The target was a thioesterase from Bacteroidota: MISFIKQVEVRWSDMDPNFHLRHSVYYDWGAYLRLSFLSEHALTPAVMQQLHFGPILFREECVFKREIVFGDIVTVDVAVSKSRRDMSRWSMVHQVWKNKDTLSAVITVDGAWLDTRIRKLAVPPPNIQSVFEIIPKTENFEWTD

The starting minibinder was: GDDFDESFSELNFGMNMSARELKDKLRAKGVDEDRIEDLAERRESILRRVRESFEDGGGRRALDNDLTDEYLDLIDEFLDVLGDDDDFFRVHF

Folding the sequences together gives this model.
């Protein structure tokens, strides 16, 4: 029932030569949603830098269903679809809706946490876990361990 | 308008650079040529297998755990060598 959704700006400069939204913009919106959630829960880029931890994506996919054009009203959400119990690696999904009733795209990202001090993938510390834990989960959420 | 006759899928990887760019970065860090070739070949093999798995599943196939572990192990090896080069992998969240 809990969801995290943002309306995103569709800019003329985001259009391709056929007047449809460039594919790269969809992925940028995904990143915006992920960072917005963390930042609204006090896990800002500055805090993550101070903790010497940052998320990385190693795989990203999109299923495109309907083009977006200039003038469309677009919303994007975020939810966790998979995670290890220690949150060391995970998957998130973004639904991209246009004009309230049309699913335009579904973005799936797979990621992990990087300990930037030692430059290794690692289990995030408790204060990152506490924020990650409250990201909404999909109905088909599953633990991977 | 909406000119998709049917949905289609796109797949991107976090290590978003060409094989040539990767080798050049490894050489700049002083990595010997045998290791450069090994790392580049392992990267290409993993990316090909992930892409094949994705295409076989119609864009909805989850990676199996073993392939994911191979991919993450390779990422750790690249971090060991290229760690200061933020262009090597997407840290963006």
């Amino acid at each position: 029932m809990i969801s995290f959704i943002k309306q995103v700006e569709v800019r003329w400069s985001d259009m391709d030569p056929n007047f449809h939204l460039r594919h790269s913009v969809y992925y940028d919106w995904g990143a915006y949603l992920r960072l917005s959630f963390l930042s609204e829960h006090a896990l800002t880029p500055a805090v993550m830098q101070q903790l010497h931890f940052g998320p990385i994506l190693f795989r990203e996919e999109c299923v495109f269903k309907r083009e977006i054009v200039f003038g469309d009203i677009v919303t994007v959400d975020v939810a966790v679809s998979k995670s290890r119990r220690d949150m060391s690696r995970w998957s998130m999904v973004h639904q991209v809706w246009k004009n309230k009733d049309t699913l335009s795209a579904v973005i799936t990202v797979d990621g992990a946490w990087l300990d930037t001090r030692i430059r290794k993938l690692a289990v995030p510390p408790p204060n990152i876990q506490s924020v990650f834990e409250i990201i909404p989960k999909t109905e088909n959420f599953e633990w991977t361990d | 308008g909406d000119d998709f006759d049917e949905s289609f899928s796109e797949l991107n990887f976090g290590m978003n650079m060409s094989a040539r760019e990767l080798k050049d970065k490894l050489r700049a860090k002083g990595v010997d040529e045998d290791r450069i070739e090994d790392l580049a070949e392992r990267r290409e093999s993993i990316l090909r297998r992930v892409r094949e798995s994705f295409e076989d599943g119609g864009g909805r196939r989850a990676l199996d755990n073993d392939l994911t572990d191979e991919y993450l192990d390779l990422i750790d090896e690249f971090l060991d060598v290229l760690g200061d080069d933020d262009d090597f992998f997407r840290v963006h969240f």

All structures and binding outcomes here were predicted by computer, not measured.

## Design 1: F8P + A62L + Y71N

Binder Phe8 lay against target His23 and Phe64, Ala62 grazed target Lys82, and Tyr71 hydrogen-bonded to target Phe58. The mutations badly hurt predicted binding, leaving no reliable pose. Proline cannot donate a backbone hydrogen bond, so it may have disrupted strand pairing.

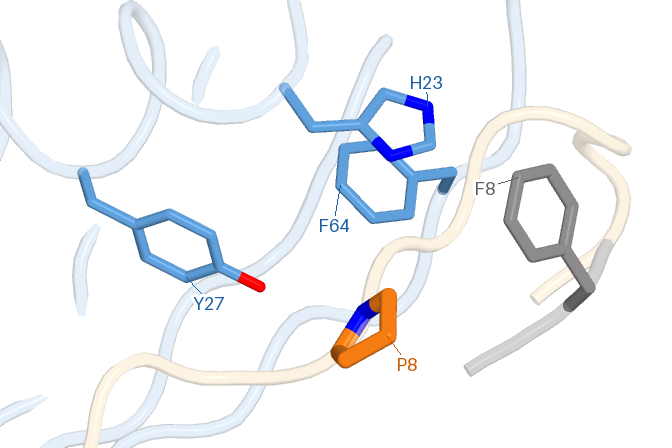
F8P overlaid on the starting pose (old side chain gray, new orange), with target His23, Tyr27 and Phe64 in blue. Here and below, any dashes link polar atoms that lie close in one sampled model; a bond that most other predictions lack is treated as absent in the text.

## Design 2: G1S + S9N + G59Y

Binder Gly1 was free, while Ser9 and Gly59 brushed target Val63. This variant was predicted to bind about the same, so the start remained the template. Binder Tyr59 settled on target Val63, perhaps offsetting contacts lost by binder Phe8.

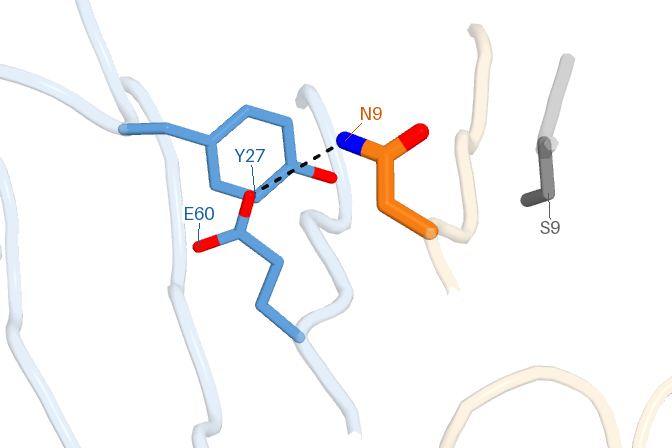
S9N with target Tyr27 and Glu60.

## Design 3: E10K + D69N + H92W

Binder Glu10 hydrogen-bonded to target His23 and Tyr27, Asp69 paired with target Arg89, and His92 grazed target Pro55. The modelled hold was essentially unchanged, and the template stayed. Binder Lys10 formed a salt bridge with target Glu60 and Trp92 covered target Pro55, possibly compensating for lost backbone bonds.

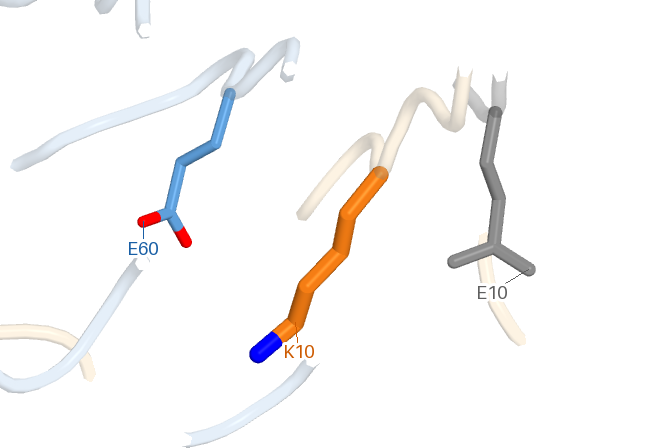
E10K with target Glu60.

## Design 4: F4D + F13L + R60A

Binder Phe4 rested on target Arg66, Phe13 brushed target Phe58 and Arg59, and Arg60 sat near target Lys65. The mutations greatly helped predicted binding, and this became the template. Binder Leu13 packed against target Arg59, and Val91 gained a backbone bond to target Leu57. Removing repulsion with target Lys65 plausibly contributed, though no mutation was tested alone.

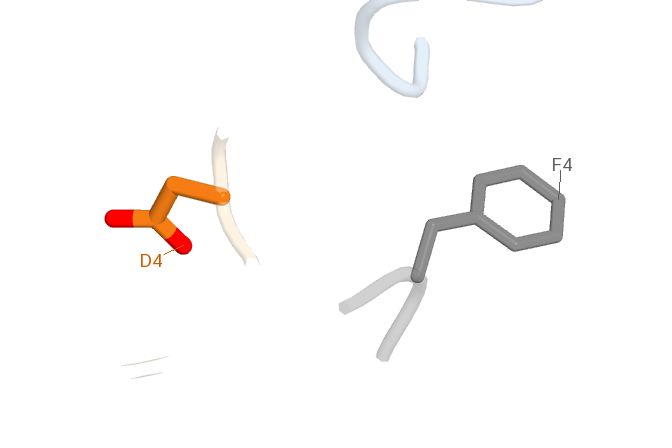
F4D, with no target residue near enough to draw.

## Design 5: D4P + E6N + I75V + D76L

Binder Asp4 and Glu6 skimmed target Lys65, while helical Ile75 and Asp76 contacted target Leu121. Predicted binding was far worse, with no dependable pose. Leucine cannot reproduce the aspartate's hydrogen bond to the target Leu121 backbone, one possible cause.

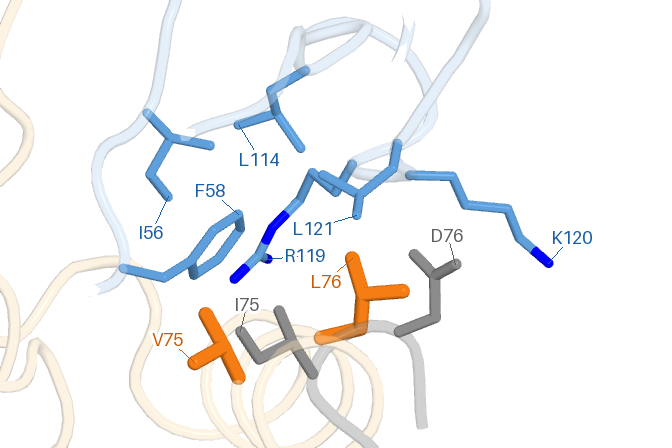
D76L + I75V with target Phe58, Lys120 and Leu121.

## Design 6: F8I + A60L + L79I

Binder Phe8 paired with target Phe64, Ala60 grazed target Val63, and Leu79 touched target Leu114, Arg119 and Leu121. The computed hold loosened. Binder Ile79 kept those contacts, but Ile8 now paired with target Cys62. This slip in strand register, meaning which residues face each other, cost binder Glu10 its bonds to target His23 and Tyr27, a likely penalty.

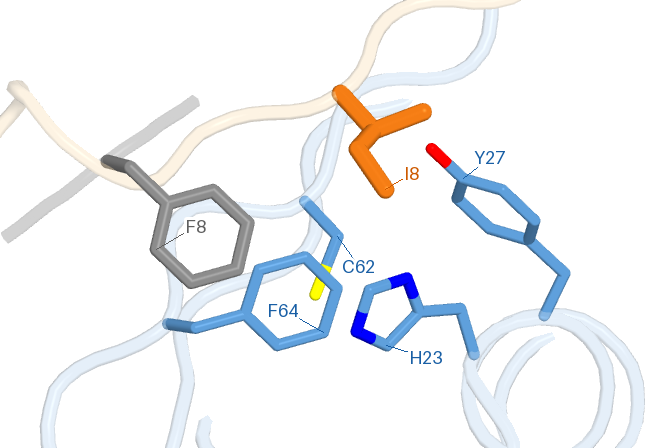
F8I with target His23, Tyr27, Cys62 and Phe64.

## Design 7: E10T + L11Y + N12Y + L13E

Binder Glu10 and Asn12 paired with target Cys62 and Glu60, while both leucines leaned on target Arg59. Rewriting this strand severely hurt predicted binding. Binder Tyr11 and Glu13 took over pairing with target Glu60 and Phe58, and Thr10 made little contact, suggesting a poorer alignment.

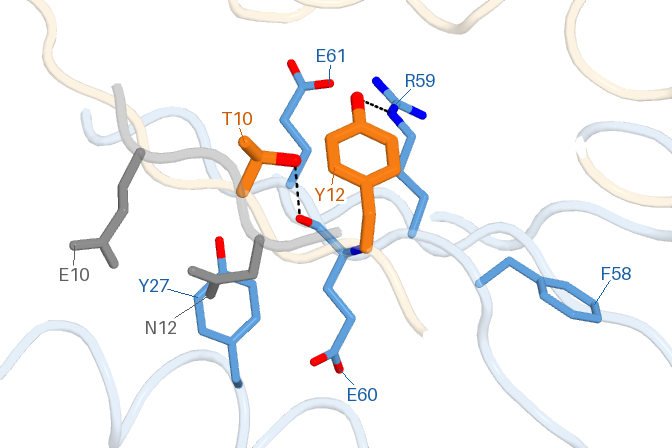
E10T + N12Y with target Tyr27, Arg59 and Glu60.

## Design 8: F8A + L11Q + A62P

Binder Phe8, Leu11 and Ala62 touched target Phe64, Arg59 and Lys82, respectively. The variant was expected to bind worse. Binder Pro62 kept its contact, but Gln11 moved onto target Tyr27 as Glu10 let go. Losing two hydrophobic side chains may have unseated the strand.

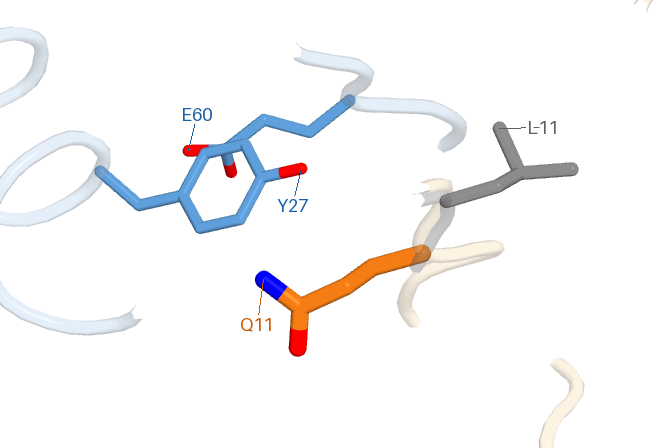
L11Q with target Tyr27 and Glu60.

## Design 9: D5W + N12H + L72A + D76V

Binder Asp5 was free, Asn12 bonded to target Glu60, and Leu72 and Asp76 met target Leu121. The predicted hold loosened sharply, and no trustworthy pose emerged. Stripping both bulk and a hydrogen bond from the helix may have been responsible.

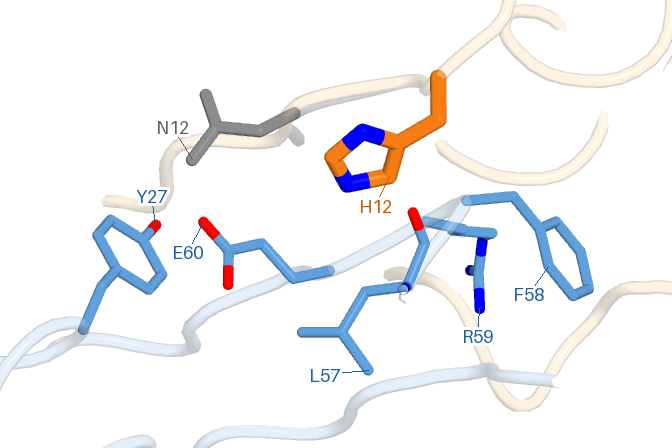
N12H overlaid on the template pose, with target Tyr27 and Glu60.

## Design 10: L13A + L72R + D84Q

Binder Leu13 touched target Arg59, Leu72 nestled among target Phe58, Arg89 and Leu121, and Asp84 grazed target Arg119. The mutations greatly hurt modelled binding and left the pose uncertain. Arginine probably suited a greasy patch bordered by another arginine poorly.

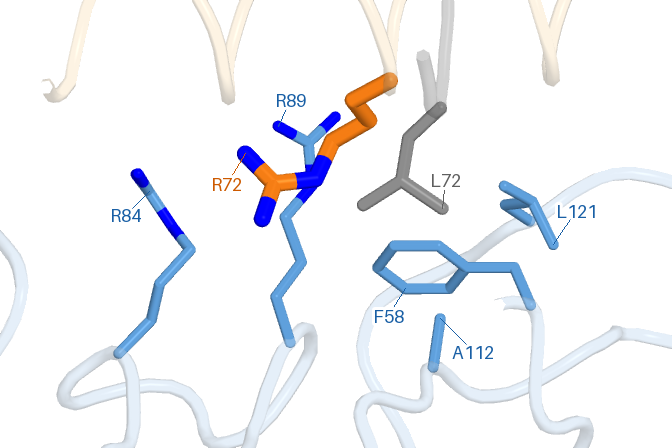
L72R overlaid on the template pose, with target Phe58, Arg89 and Leu121.

## Design 11: S7G + L11Y + A62G + L72A

Binder Ser7 brushed target Phe64, while Leu11, Ala62 and Leu72 met target Arg59, Lys82 and Leu121, respectively. This variant was predicted to bind worse. Binder Ala72 no longer reached target Leu121, and the strand slipped, perhaps eased by glycine's flexibility.

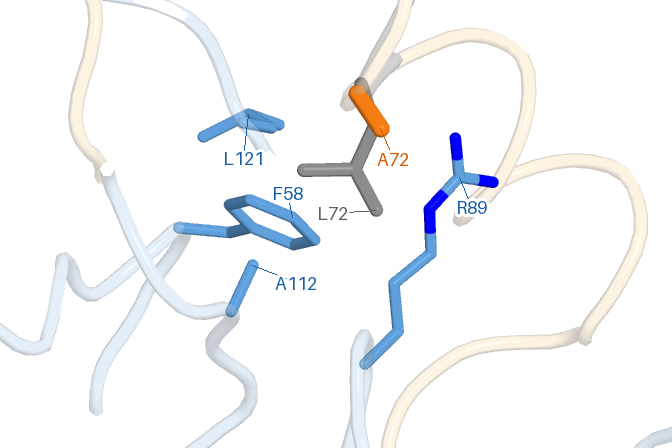
L72A with target Phe58, Arg89, Ala112 and Leu121.

## Design 12: F8M + L11N + G83R

Binder Phe8 and Leu11 rested on target Phe64 and Arg59, and Gly83's backbone bonded to target Arg119. The computed hold weakened drastically, without a credible pose. Poorer strand packing or a positive charge beside target Arg119 could explain it.

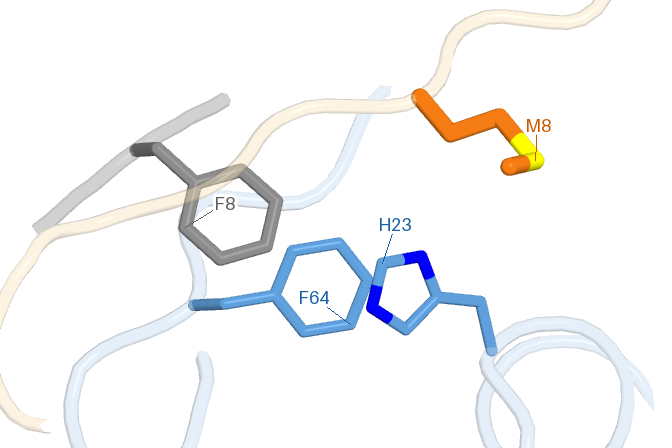
F8M overlaid on the template pose, with target His23 and Phe64.

## Design 13: D5P + N12R + T68S + H92S

Binder Asp5 had no steady partner, Asn12 bonded to target Glu60, Thr68 touched target Phe58, and His92 skimmed target Arg34. The mutations helped predicted binding and were carried forward. Binder Arg12 kept its backbone pairing with target Glu60, added a salt bridge to it, and lay against target Tyr27. That plausibly outweighed the lighter contact of binder Ser68, although the effects were not separated.

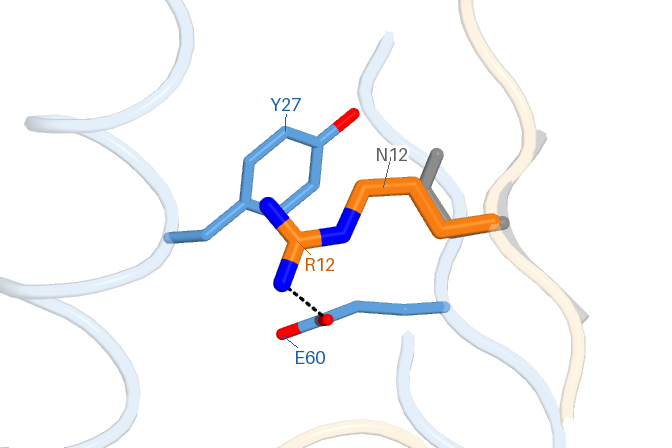
N12R with target Tyr27 and Glu60.

## Design 14: S7G + R12V + R61K + D73E

Binder Arg12 and Asp73 formed salt bridges with target Glu60 and Arg89, Arg61 bonded to target Arg59, and Ser7 grazed target Phe64. Predicted binding was much worse. Both bridges vanished and binder Val12 slid to target Phe58, suggesting that the arginine had helped set the register.

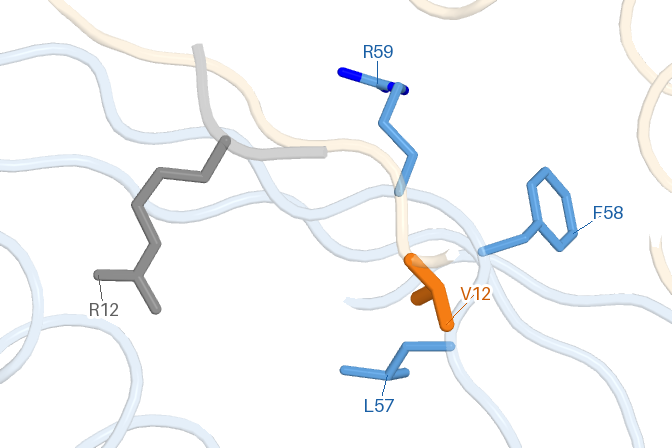
R12V with target Leu57, Phe58 and Arg59.

## Design 15: S7A + F54A + V91P

Binder Ser7 brushed target Lys65, Phe54 touched target Glu61, and Val91 shared a backbone bond with target Leu57. The modelled hold tightened, making this the template. Binder Ala7 packed against target Lys65, and Pro91 against target Leu57 and Phe58. Proline may have stiffened the tail enough to repay its lost backbone bond, but the gain belonged to the whole set.

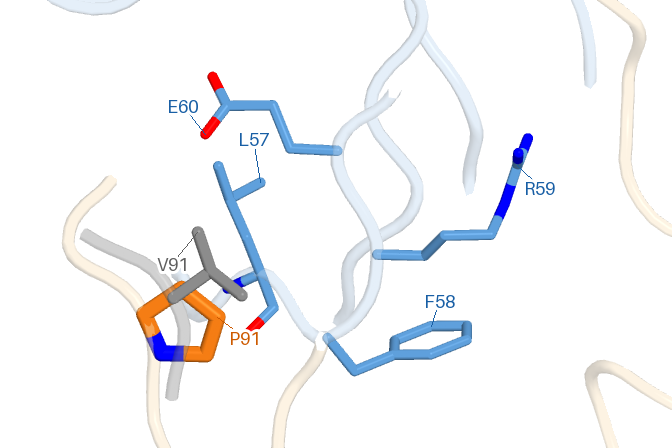
V91P with target Leu57 and Phe58.

## Design 16: F8L + L11G + R12A + L79G

Binder Phe8, Leu11, Arg12 and Leu79 engaged target Phe64, Glu61, Glu60 and Leu121, respectively. Shrinking them badly hurt predicted binding, and no pose was convincing. Besides removing contacts, the glycines likely destabilized both strand and helix.

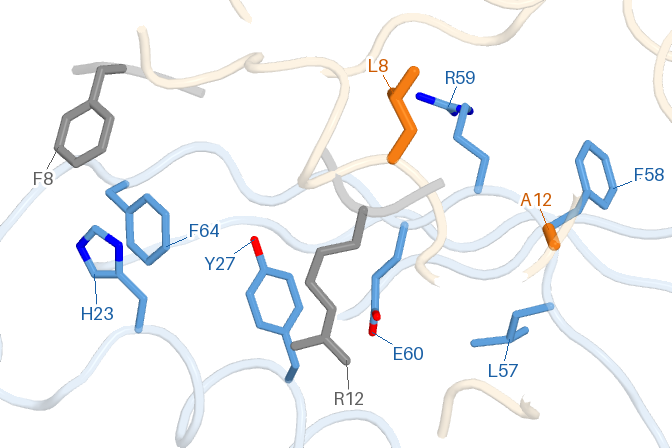
F8L + R12A overlaid on the template pose, with target His23, Tyr27, Glu60 and Phe64.

## Design 17: R12W + V50S + A60K

Binder Arg12 paired with target Glu60, while Val50 and Ala60 touched target Arg59 and Val106. The variant was expected to bind far worse. Binder Ser50 and Lys60 lost contact, and Trp12 moved to target Phe58. Aromatic packing apparently could not make up for these losses and the missing salt bridge.

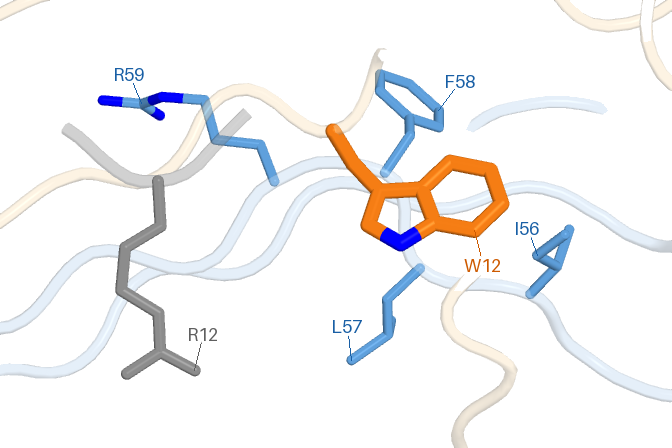
R12W with target Ile56, Leu57, Phe58 and Arg59.

## Design 18: L11R + G59I + Y71I + F93M

Binder Leu11 touched target Glu61, which Gly59 grazed. Binder Tyr71 bonded to target Phe58, and Phe93 sat among target Arg34, Leu38, Pro55, Leu57 and Trp90. The predicted hold loosened greatly. In a shifted pose, binder Arg11 paired with target Glu60, neither isoleucine made steady contact, and Met93 retained only target Pro55. Losing two aromatic anchors probably mattered.

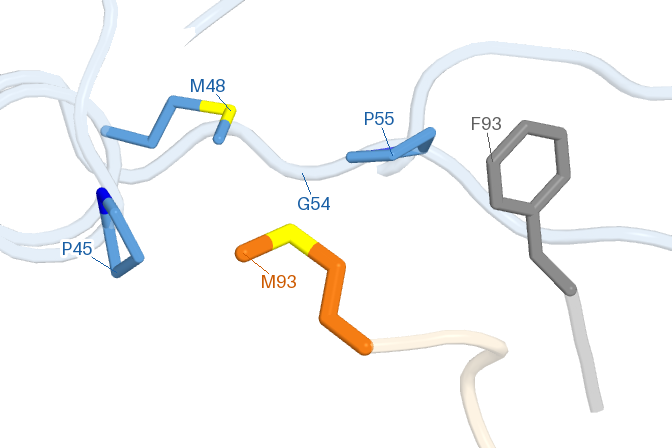
F93M with target Pro45, Met48, Gly54 and Pro55.

## What the predictions favored

Design 15 was best overall, with far better predicted binding than the start. It carried F4D + D5P + S7A + N12R + F13L + F54A + R60A + T68S + V91P + H92S.

Its sequence was: GDDDPEAFSELRLGMNMSARELKDKLRAKGVDEDRIEDLAERRESILRRVRESAEDGGGARALDNDLSDEYLDLIDEFLDVLGDDDDFFRPSF

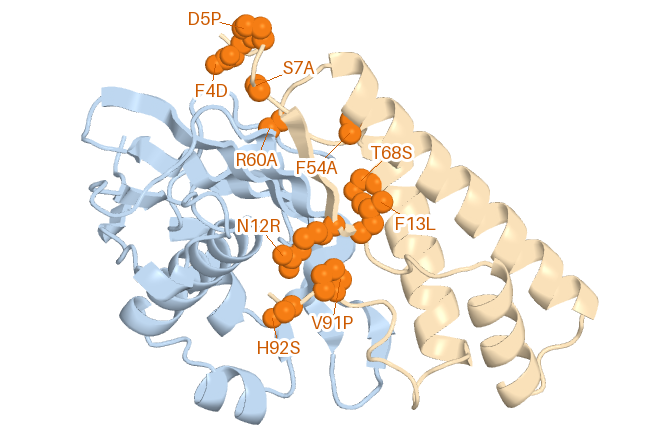
The final complex, target pale blue and binder pale orange, with mutated side chains as orange spheres.

The predictions favored a binder strand paired along target Phe58 to Phe64. On the binder, this meant an aromatic Phe8, Glu10 bonding to target His23 and Tyr27, hydrophobic Leu11 and Leu13, and a positive Arg12 facing target Glu60. Binder Tyr71, Leu72, Ile75 and Leu79 covered the greasy patch around target Phe58 and Leu121, with aspartates meeting target Arg89 and Lys120, while binder Phe93 filled the site by target Trp90.

Because mutations came in groups, these preferences remained inferences. The predictions argued against proline or glycine within the strand, smaller or charged replacements for the helix's hydrophobic residues, and positive charge at binder position 60. Changes that shifted the strand's register usually weakened predicted binding and never improved it.